Redesigning a nanobody against an HTH LytTR-type domain-containing protein

The target, an HTH LytTR-type domain-containing protein from Lactobacillales: MNTYVTVQQENTQEHFQVSLHFSEDQLRLFRSRGFRRPTIQNLQLTEIKHLYINELMGSPIVSFFYRDRRYTFYQFGPAVIEYLKEHLVA

The starting nanobody: EVQLVESGGGVVQPGRSLRLSCAASGFSLSNYGMHWVRQAPGKGLEWIGNIGILGRTKYNPSLKSLVTISRDDSTNTLYLQMNSLRAEDTAIYYCARSDHVRVRSVSDFEYWGKGTLVTVSS

Predicted starting complex, target first:
């Protein structure tokens, strides 16, 4: 499931496209980089805090804090926000 | 400042129903998972259930038929409805807020109310 994500840390902000996959205990982010090796990031669901679901300029977002970084996911395609909600909200 | 204040406890007869309230301030209830927990005299903490940010509820299987959790976002108030009360339901009842999306134990709750005592006695 593809979307755009903003990853904010104290002094940095990155914005890029990822593919999402939930397992029982992890959220996996795949970042494709053309000819370069894809970047894979595994987020432990038990370490996700401060889940925030709202709108930004009329478009739905899902945001949360993981360790010292804030992740914000945007509407991109028809189902990604609901996919995030379904797996993050207990 | 985050605060949770329970109310509605008291002495009730067995078989009766009781609704507890938890008034929240310093945050919006709709943004966090909210939980009810109780502690009977001389016993450990027992998780009763929760309501998630999308309004879905989940209950301790041993209590599922006896309790209902709801919230009123306009008053920022969490509720616990208890039916068919028994002497073993005598306890201090707490509301709590979870910052985590996955909760493994009641020790993970970051904010707790002071509790309200329910005594079920004839």
């Amino acid at each position: 499931m593809n979307t755009y994500v903003t990853v904010q840390q104290e002094n940095t902000q990155e914005h890029f496209q990822v593919s999402l996959h939930f397992s029982e205990d992890q959220l996996r982010l795949f970042r494709s980089r053309g000819f370069r090796r894809p970047t894979i990031q595994n987020l432990q669901l038990t370490e996700i805090k401060h889940l925030y679901i709202n709108e930004l300029m009329g478009s739905p977002i899902v945001s949360f804090f993981y360790r010292d970084r804030r992740y914000t996911f945007y509407q991109f395609g028809p189902a990604v926000i609901e996919y995030l909600k379904e797996h993050l909200v207990a | 400042e985050v605060q949770l204040v329970e109310s509605g406890g008291g002495v009730v007869q067995p078989g009766r129903s009781l609704r507890l309230s938890c008034a929240a301030s310093g945050f919006s209830l709709s943004n966090y998972g909210m939980h009810w927990v109780r502690q009977a005299p001389g016993k450990g903490l027992e998780w009763i259930g929760n309501i998630g940010i999308l309004g879905r509820t989940k209950y301790n299987p041993s209590l599922k038929s006896l309790v209902t959790i709801s919230r009123d976002d306009s008053t920022n108030t969490l509720y616990l409805q208890m039916n068919s009360l028994r002497a073993e339901d005598t306890a201090i009842y707490y509301c709590a807020r979870s910052d985590h999306v996955r909760v493994r134990s009641v020790s993970d709750f970051e904010y707790w109310g002071k509790g309200t005592l329910v005594t079920v006695s004839s």

The site centered on target loop residues I48 to L51, together with L45, T46, I53 and the C-terminal stretch from K85 to A90. The binder approached it with CDR2 and CDR3. Numbering is sequential along each chain and follows no antibody scheme.

All structures and binding changes here were predicted, with nothing measured. Each mutant was built on the best design so far, called the reference, and compared with it. Substitutions always refer to the binder.

The first mutant was L29V+H100R+R104L. Binder H100 had rested against target K49 and R104 against T46, while L29 had no lasting contact. With these substitutions, predicted binding was about the same, and the reference stayed. R100 hydrogen-bonded to the target's T46 backbone, and Y32 to its H50, but placing R100 near the positive K49 may have offset those gains.

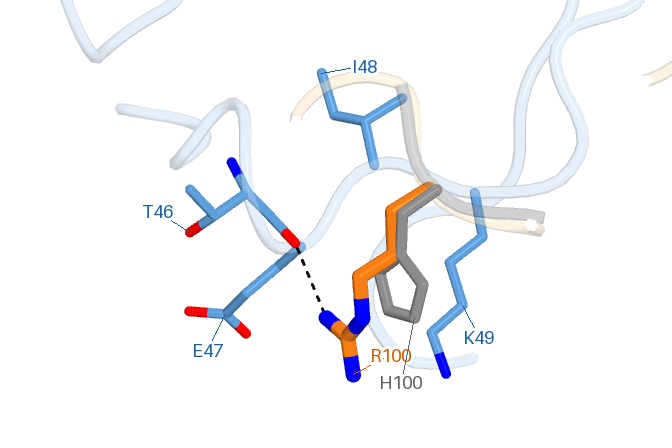
H100R with target T46, E47, I48 and K49, showing the old side chain in gray, the new in orange and the target in blue. Dashes in these pictures mark polar contacts in a single prediction; only those that persist from model to model count as bonds in the text.

In G52N+I53L+H100K, binder G52 had lacked a partner, I53 had touched the target's L51 and I53, and H100 its K49. This mutant was predicted to hold on more tightly and became the reference. N52 met target V89 and hydrogen-bonded to the A90 backbone, L53 lay against L51 and V89, and K100 only grazed the site. An amide can form bonds that glycine cannot, so CDR2 may have gained an anchor, though no substitution was tested alone.

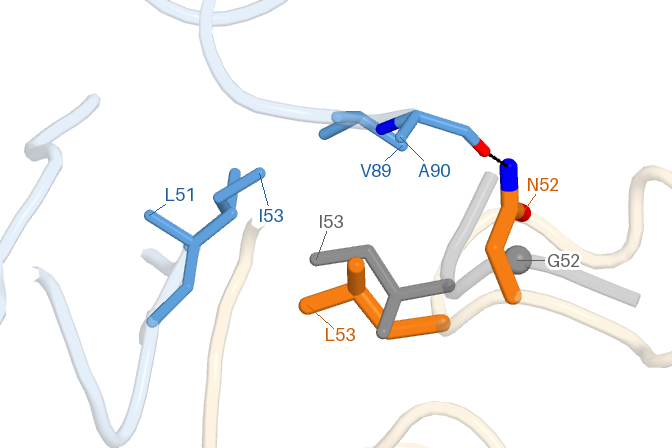
I53L and G52N with target L51, I53, V89 and A90.

Before N31G+R104L+E110A, binder N31 brushed target L51, R104 touched T46 and E110 had no steady partner. The computed estimate was that binding hardly changed, so the mutant was set aside. G31 and L104 kept the same contacts, suggesting that neither depended on the original side chain.

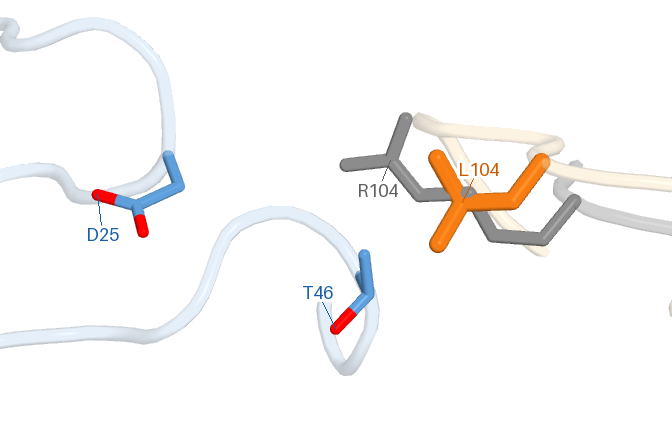
R104L with target D25 and T46.

K58V+D99T+R102H altered a lysine that grazed target A90, an aspartate paired backbone to backbone with H50, and an arginine that lay against L45 and T46 while hydrogen-bonding to the H87 and L88 backbones. This mutant plausibly bound far worse, according to the prediction. No reliable complex emerged, but histidine is probably too short to span arginine's contacts.

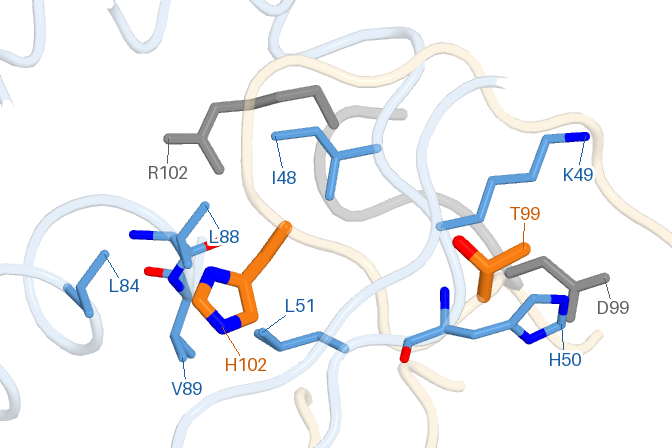
R102H and D99T laid onto the reference pose, with target residues including H50, L88 and V89.

In N31W+S98A+V106P, only N31 had reached the target, lightly, at L51. With these applied, predicted binding was enhanced, and the mutant became the reference. W31 still only brushed L51, and A98 and P106 made no steady contact, so the contacts do not explain the gain. Proline may have stiffened CDR3.

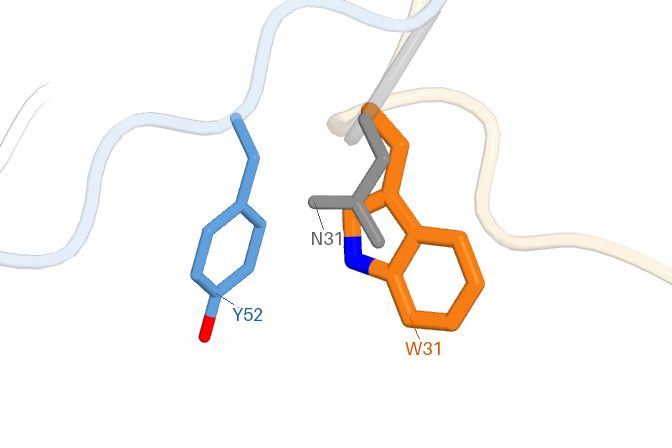
N31W with target Y52.

R104L+F109L+E110S replaced an arginine that now formed a salt bridge with target D25 besides touching T46, plus two residues without lasting contacts. Afterward, the modelled binder held on more tightly, and all three were carried forward. L104 barely reached T46, while binder K100 settled against target K49. R104L had appeared in two neutral mutants, so the gain may have depended on its companions or the altered loop.

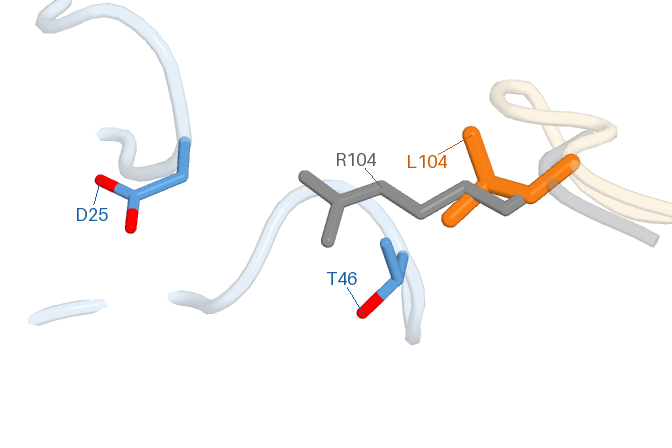
R104L with target D25 and T46.

N52G+K100H+S110E restored three starting residues. Binder N52 had engaged target V89 and A90, K100 had touched K49, and S110 had no partner. The prediction was that this greatly weakened binding. H100 lay against target E47 and K49, but G52 and E110 made no steady contact. Losing the CDR2 anchor was one likely cause.

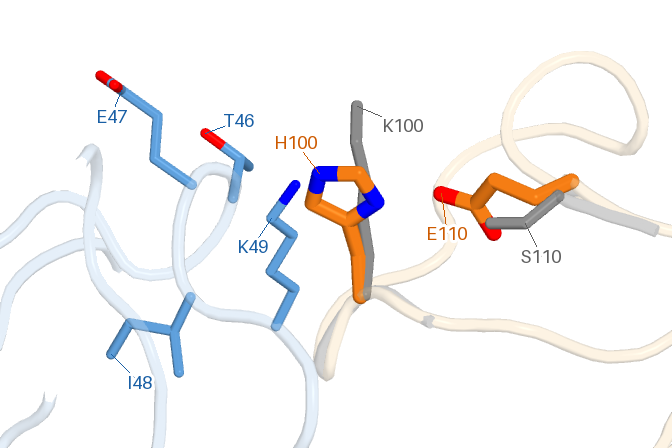
K100H and S110E with target T46, E47, I48 and K49.

Before L54F+R97Q+D99E, binder L54 rested on target K85 and V89, R97 grazed H50 and D99 paired with its backbone. With these in place, the binder was expected to bind far worse. E99 kept the pairing and F54 added target I53, while Q97 lost touch. The bond to target A90 passed from binder N52 to K58, hinting that the larger ring shifted CDR2, though this hardly explains so large a loss.

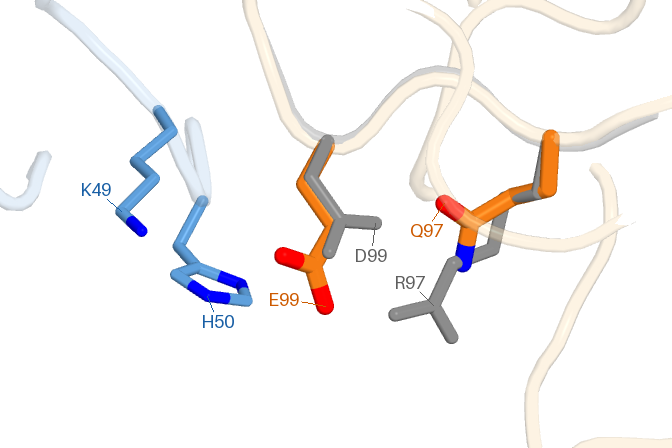
D99E and R97Q with target K49 and H50.

Y32T+L53F+R102N changed a tyrosine that by now hydrogen-bonded to target H50, the leucine against L51 and V89, and the arginine bridging L45 and T46 to H87 and L88. With these applied, predicted binding was sharply reduced. The binder could not be placed reliably. Threonine and asparagine probably lacked the reach of the residues they replaced.

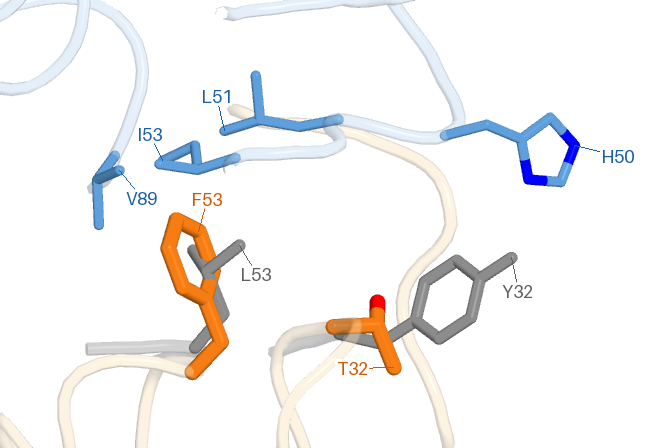
L53F and Y32T laid onto the reference pose, with target H50, L51, I53 and V89.

In N50F+L53F+R97L, binder N50 and R97 had only brushed target A90 and H50, respectively, while L53 sat against L51 and V89. The mutant was predicted to hold on much more loosely than the reference. Its position was uncertain, but two new aromatic rings may have crowded CDR2.

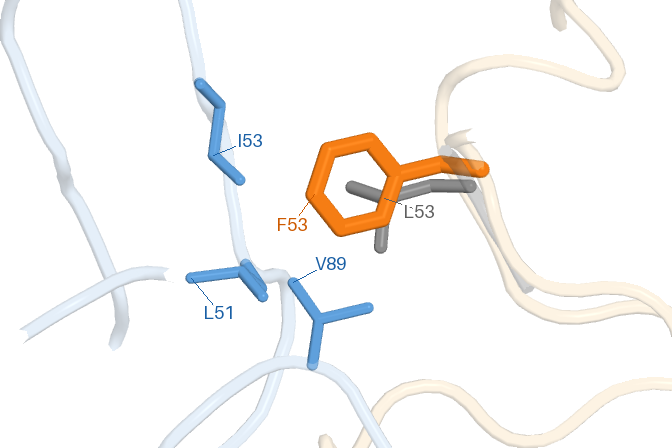
L53F laid onto the reference pose, with target L51, I53 and V89.

D99W+K100L+V101Y rewrote the stretch running along the target loop. Binder D99 and V101 had paired with the backbones of target H50 and I48, V101 also fitting against I48 and L51, and K100 had touched K49. The computed estimate was much weaker binding. No dependable arrangement was found, perhaps because bulky rings kept the two backbones apart.

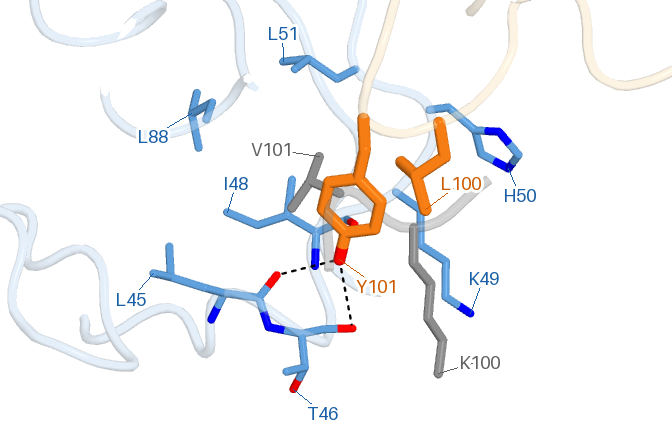
V101Y and K100L with target residues including I48, K49 and L51.

L29V+K100R+R102I replaced a leucine without steady contacts, the lysine against target K49 and the bridging arginine. As modelled, this binder plausibly bound worse. R100 hydrogen-bonded to the target's T46 backbone. I102 still touched L45 and T46 but lost the bonds to H87 and L88, suggesting that nonpolar contact did only part of arginine's job.

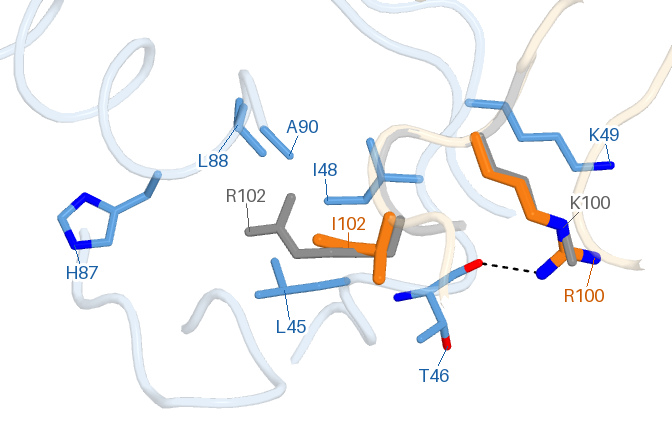
R102I and K100R with target residues including L45, T46, H87 and L88.

L53F+D99I+R102N altered the binder's contact with target L51 and V89, its partner for H50 and its bridge to H87 and L88. With these applied, predicted binding fell steeply. There was no trustworthy complex to inspect, but disturbing both CDR2 and CDR3 may have left too little support.

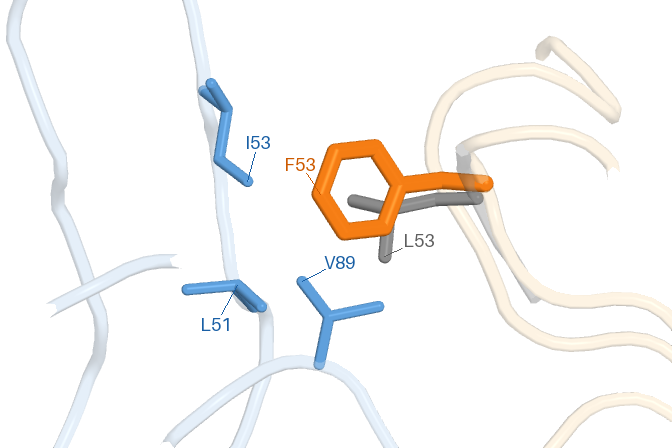
L53F laid onto the reference pose, with target L51, I53 and V89.

Before R97T+V101A+L104T, binder V101 fitted against target I48 and L51, while R97 and L104 skimmed H50 and T46. Afterward, the binder was expected to hold on far more loosely. Its placement was unresolved. Alanine can still pair through its backbone, but may have left the hydrophobic patch underfilled.

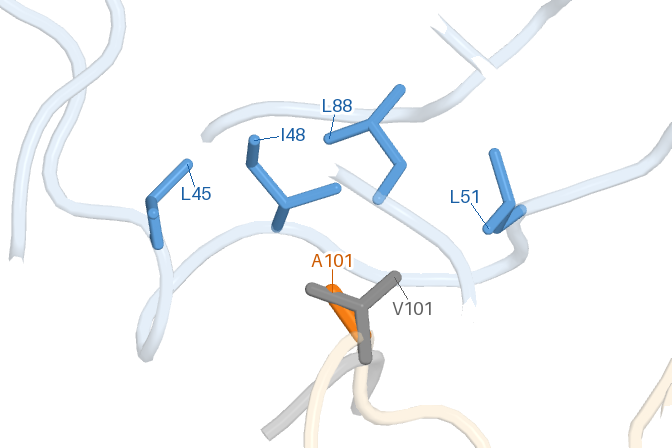
V101A with target L45, I48, L51 and L88.

Y32T+R102T+L104I changed the tyrosine on target H50, the bridging arginine and the leucine grazing T46. The prediction was that this weakened binding severely. New contacts could not be assigned, but the short threonines probably could not reproduce the hydrogen bonds of Y32 and R102.

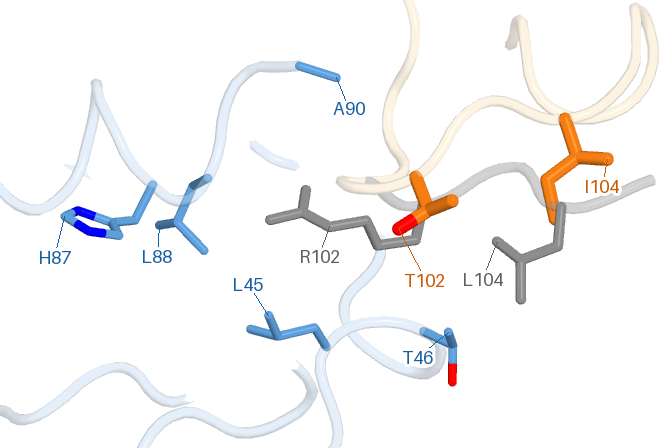
R102T and L104I with target L45, T46, H87, L88 and A90.

In L53F+K100E+L104H, binder L53 had touched target L51 and V89, K100 had met K49 and L104 had skimmed T46. With these in place, modelled binding was far worse, and no convincing complex formed. Glutamate might have been expected to attract K49, but any such benefit was apparently outweighed, possibly by crowding from F53.

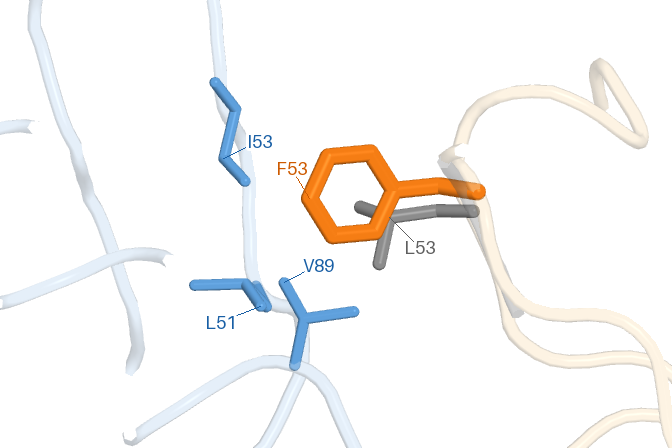
L53F laid onto the reference pose, with target L51, I53 and V89.

Before W31N+L53I+S110D, binder W31 brushed target L51, L53 lay against L51 and V89, and S110 had no partner. With these applied, predicted binding was reduced. Binder I53 added contact with the target's I53, D99 gained a hydrogen bond to H50 and R102 reached A90. However, Y32 lost H50 and K100 lost K49, which may have cost more.

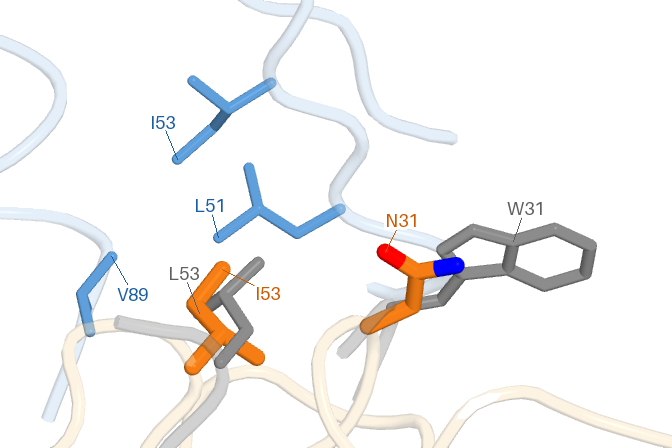
L53I and W31N with target L51, I53 and V89.

The best design was the sixth mutant, carrying N31W+G52N+I53L+S98A+H100K+R104L+V106P+F109L+E110S. It was predicted to bind far better than the start, with moderate confidence in its modelled interface.

Its sequence: EVQLVESGGGVVQPGRSLRLSCAASGFSLSWYGMHWVRQAPGKGLEWIGNINLLGRTKYNPSLKSLVTISRDDSTNTLYLQMNSLRAEDTAIYYCARADKVRVLSPSDLSYWGKGTLVTVSS

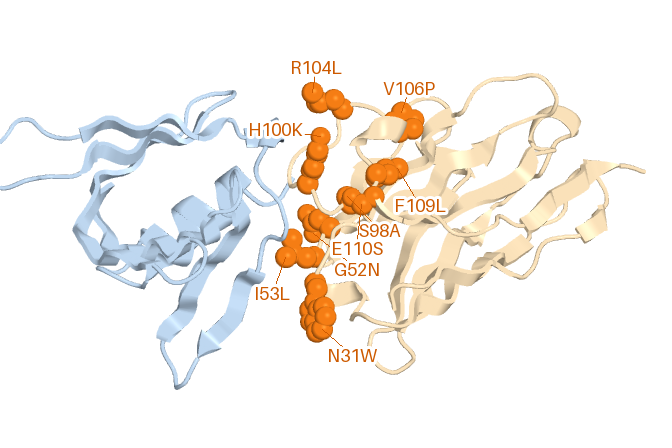
The final complex, with the target in pale blue, the binder in pale orange and side chains that differ from the start as orange spheres.

The predictions favored a CDR3 running backbone to backbone along the target loop, with binder D99 at target H50, a medium-sized hydrophobic V101 against I48 and L51, and K100 beside K49. Binder position 102 suited a long hydrogen-bond donor, arginine, able to cross target L45 and T46 and reach the H87 and L88 backbones. Around that core, they favored binder Y32 on target H50, a small amide at 52 bonding to A90, and leucines at 53 and 54 covering V89 and its neighbors.

They argued against aromatic bulk at binder positions 53, 99 and 101, against shortening Y32, V101 or R102, and against replacing D99 or even the lightly engaged R97. Because substitutions always came in threes, each of these preferences remained an inference.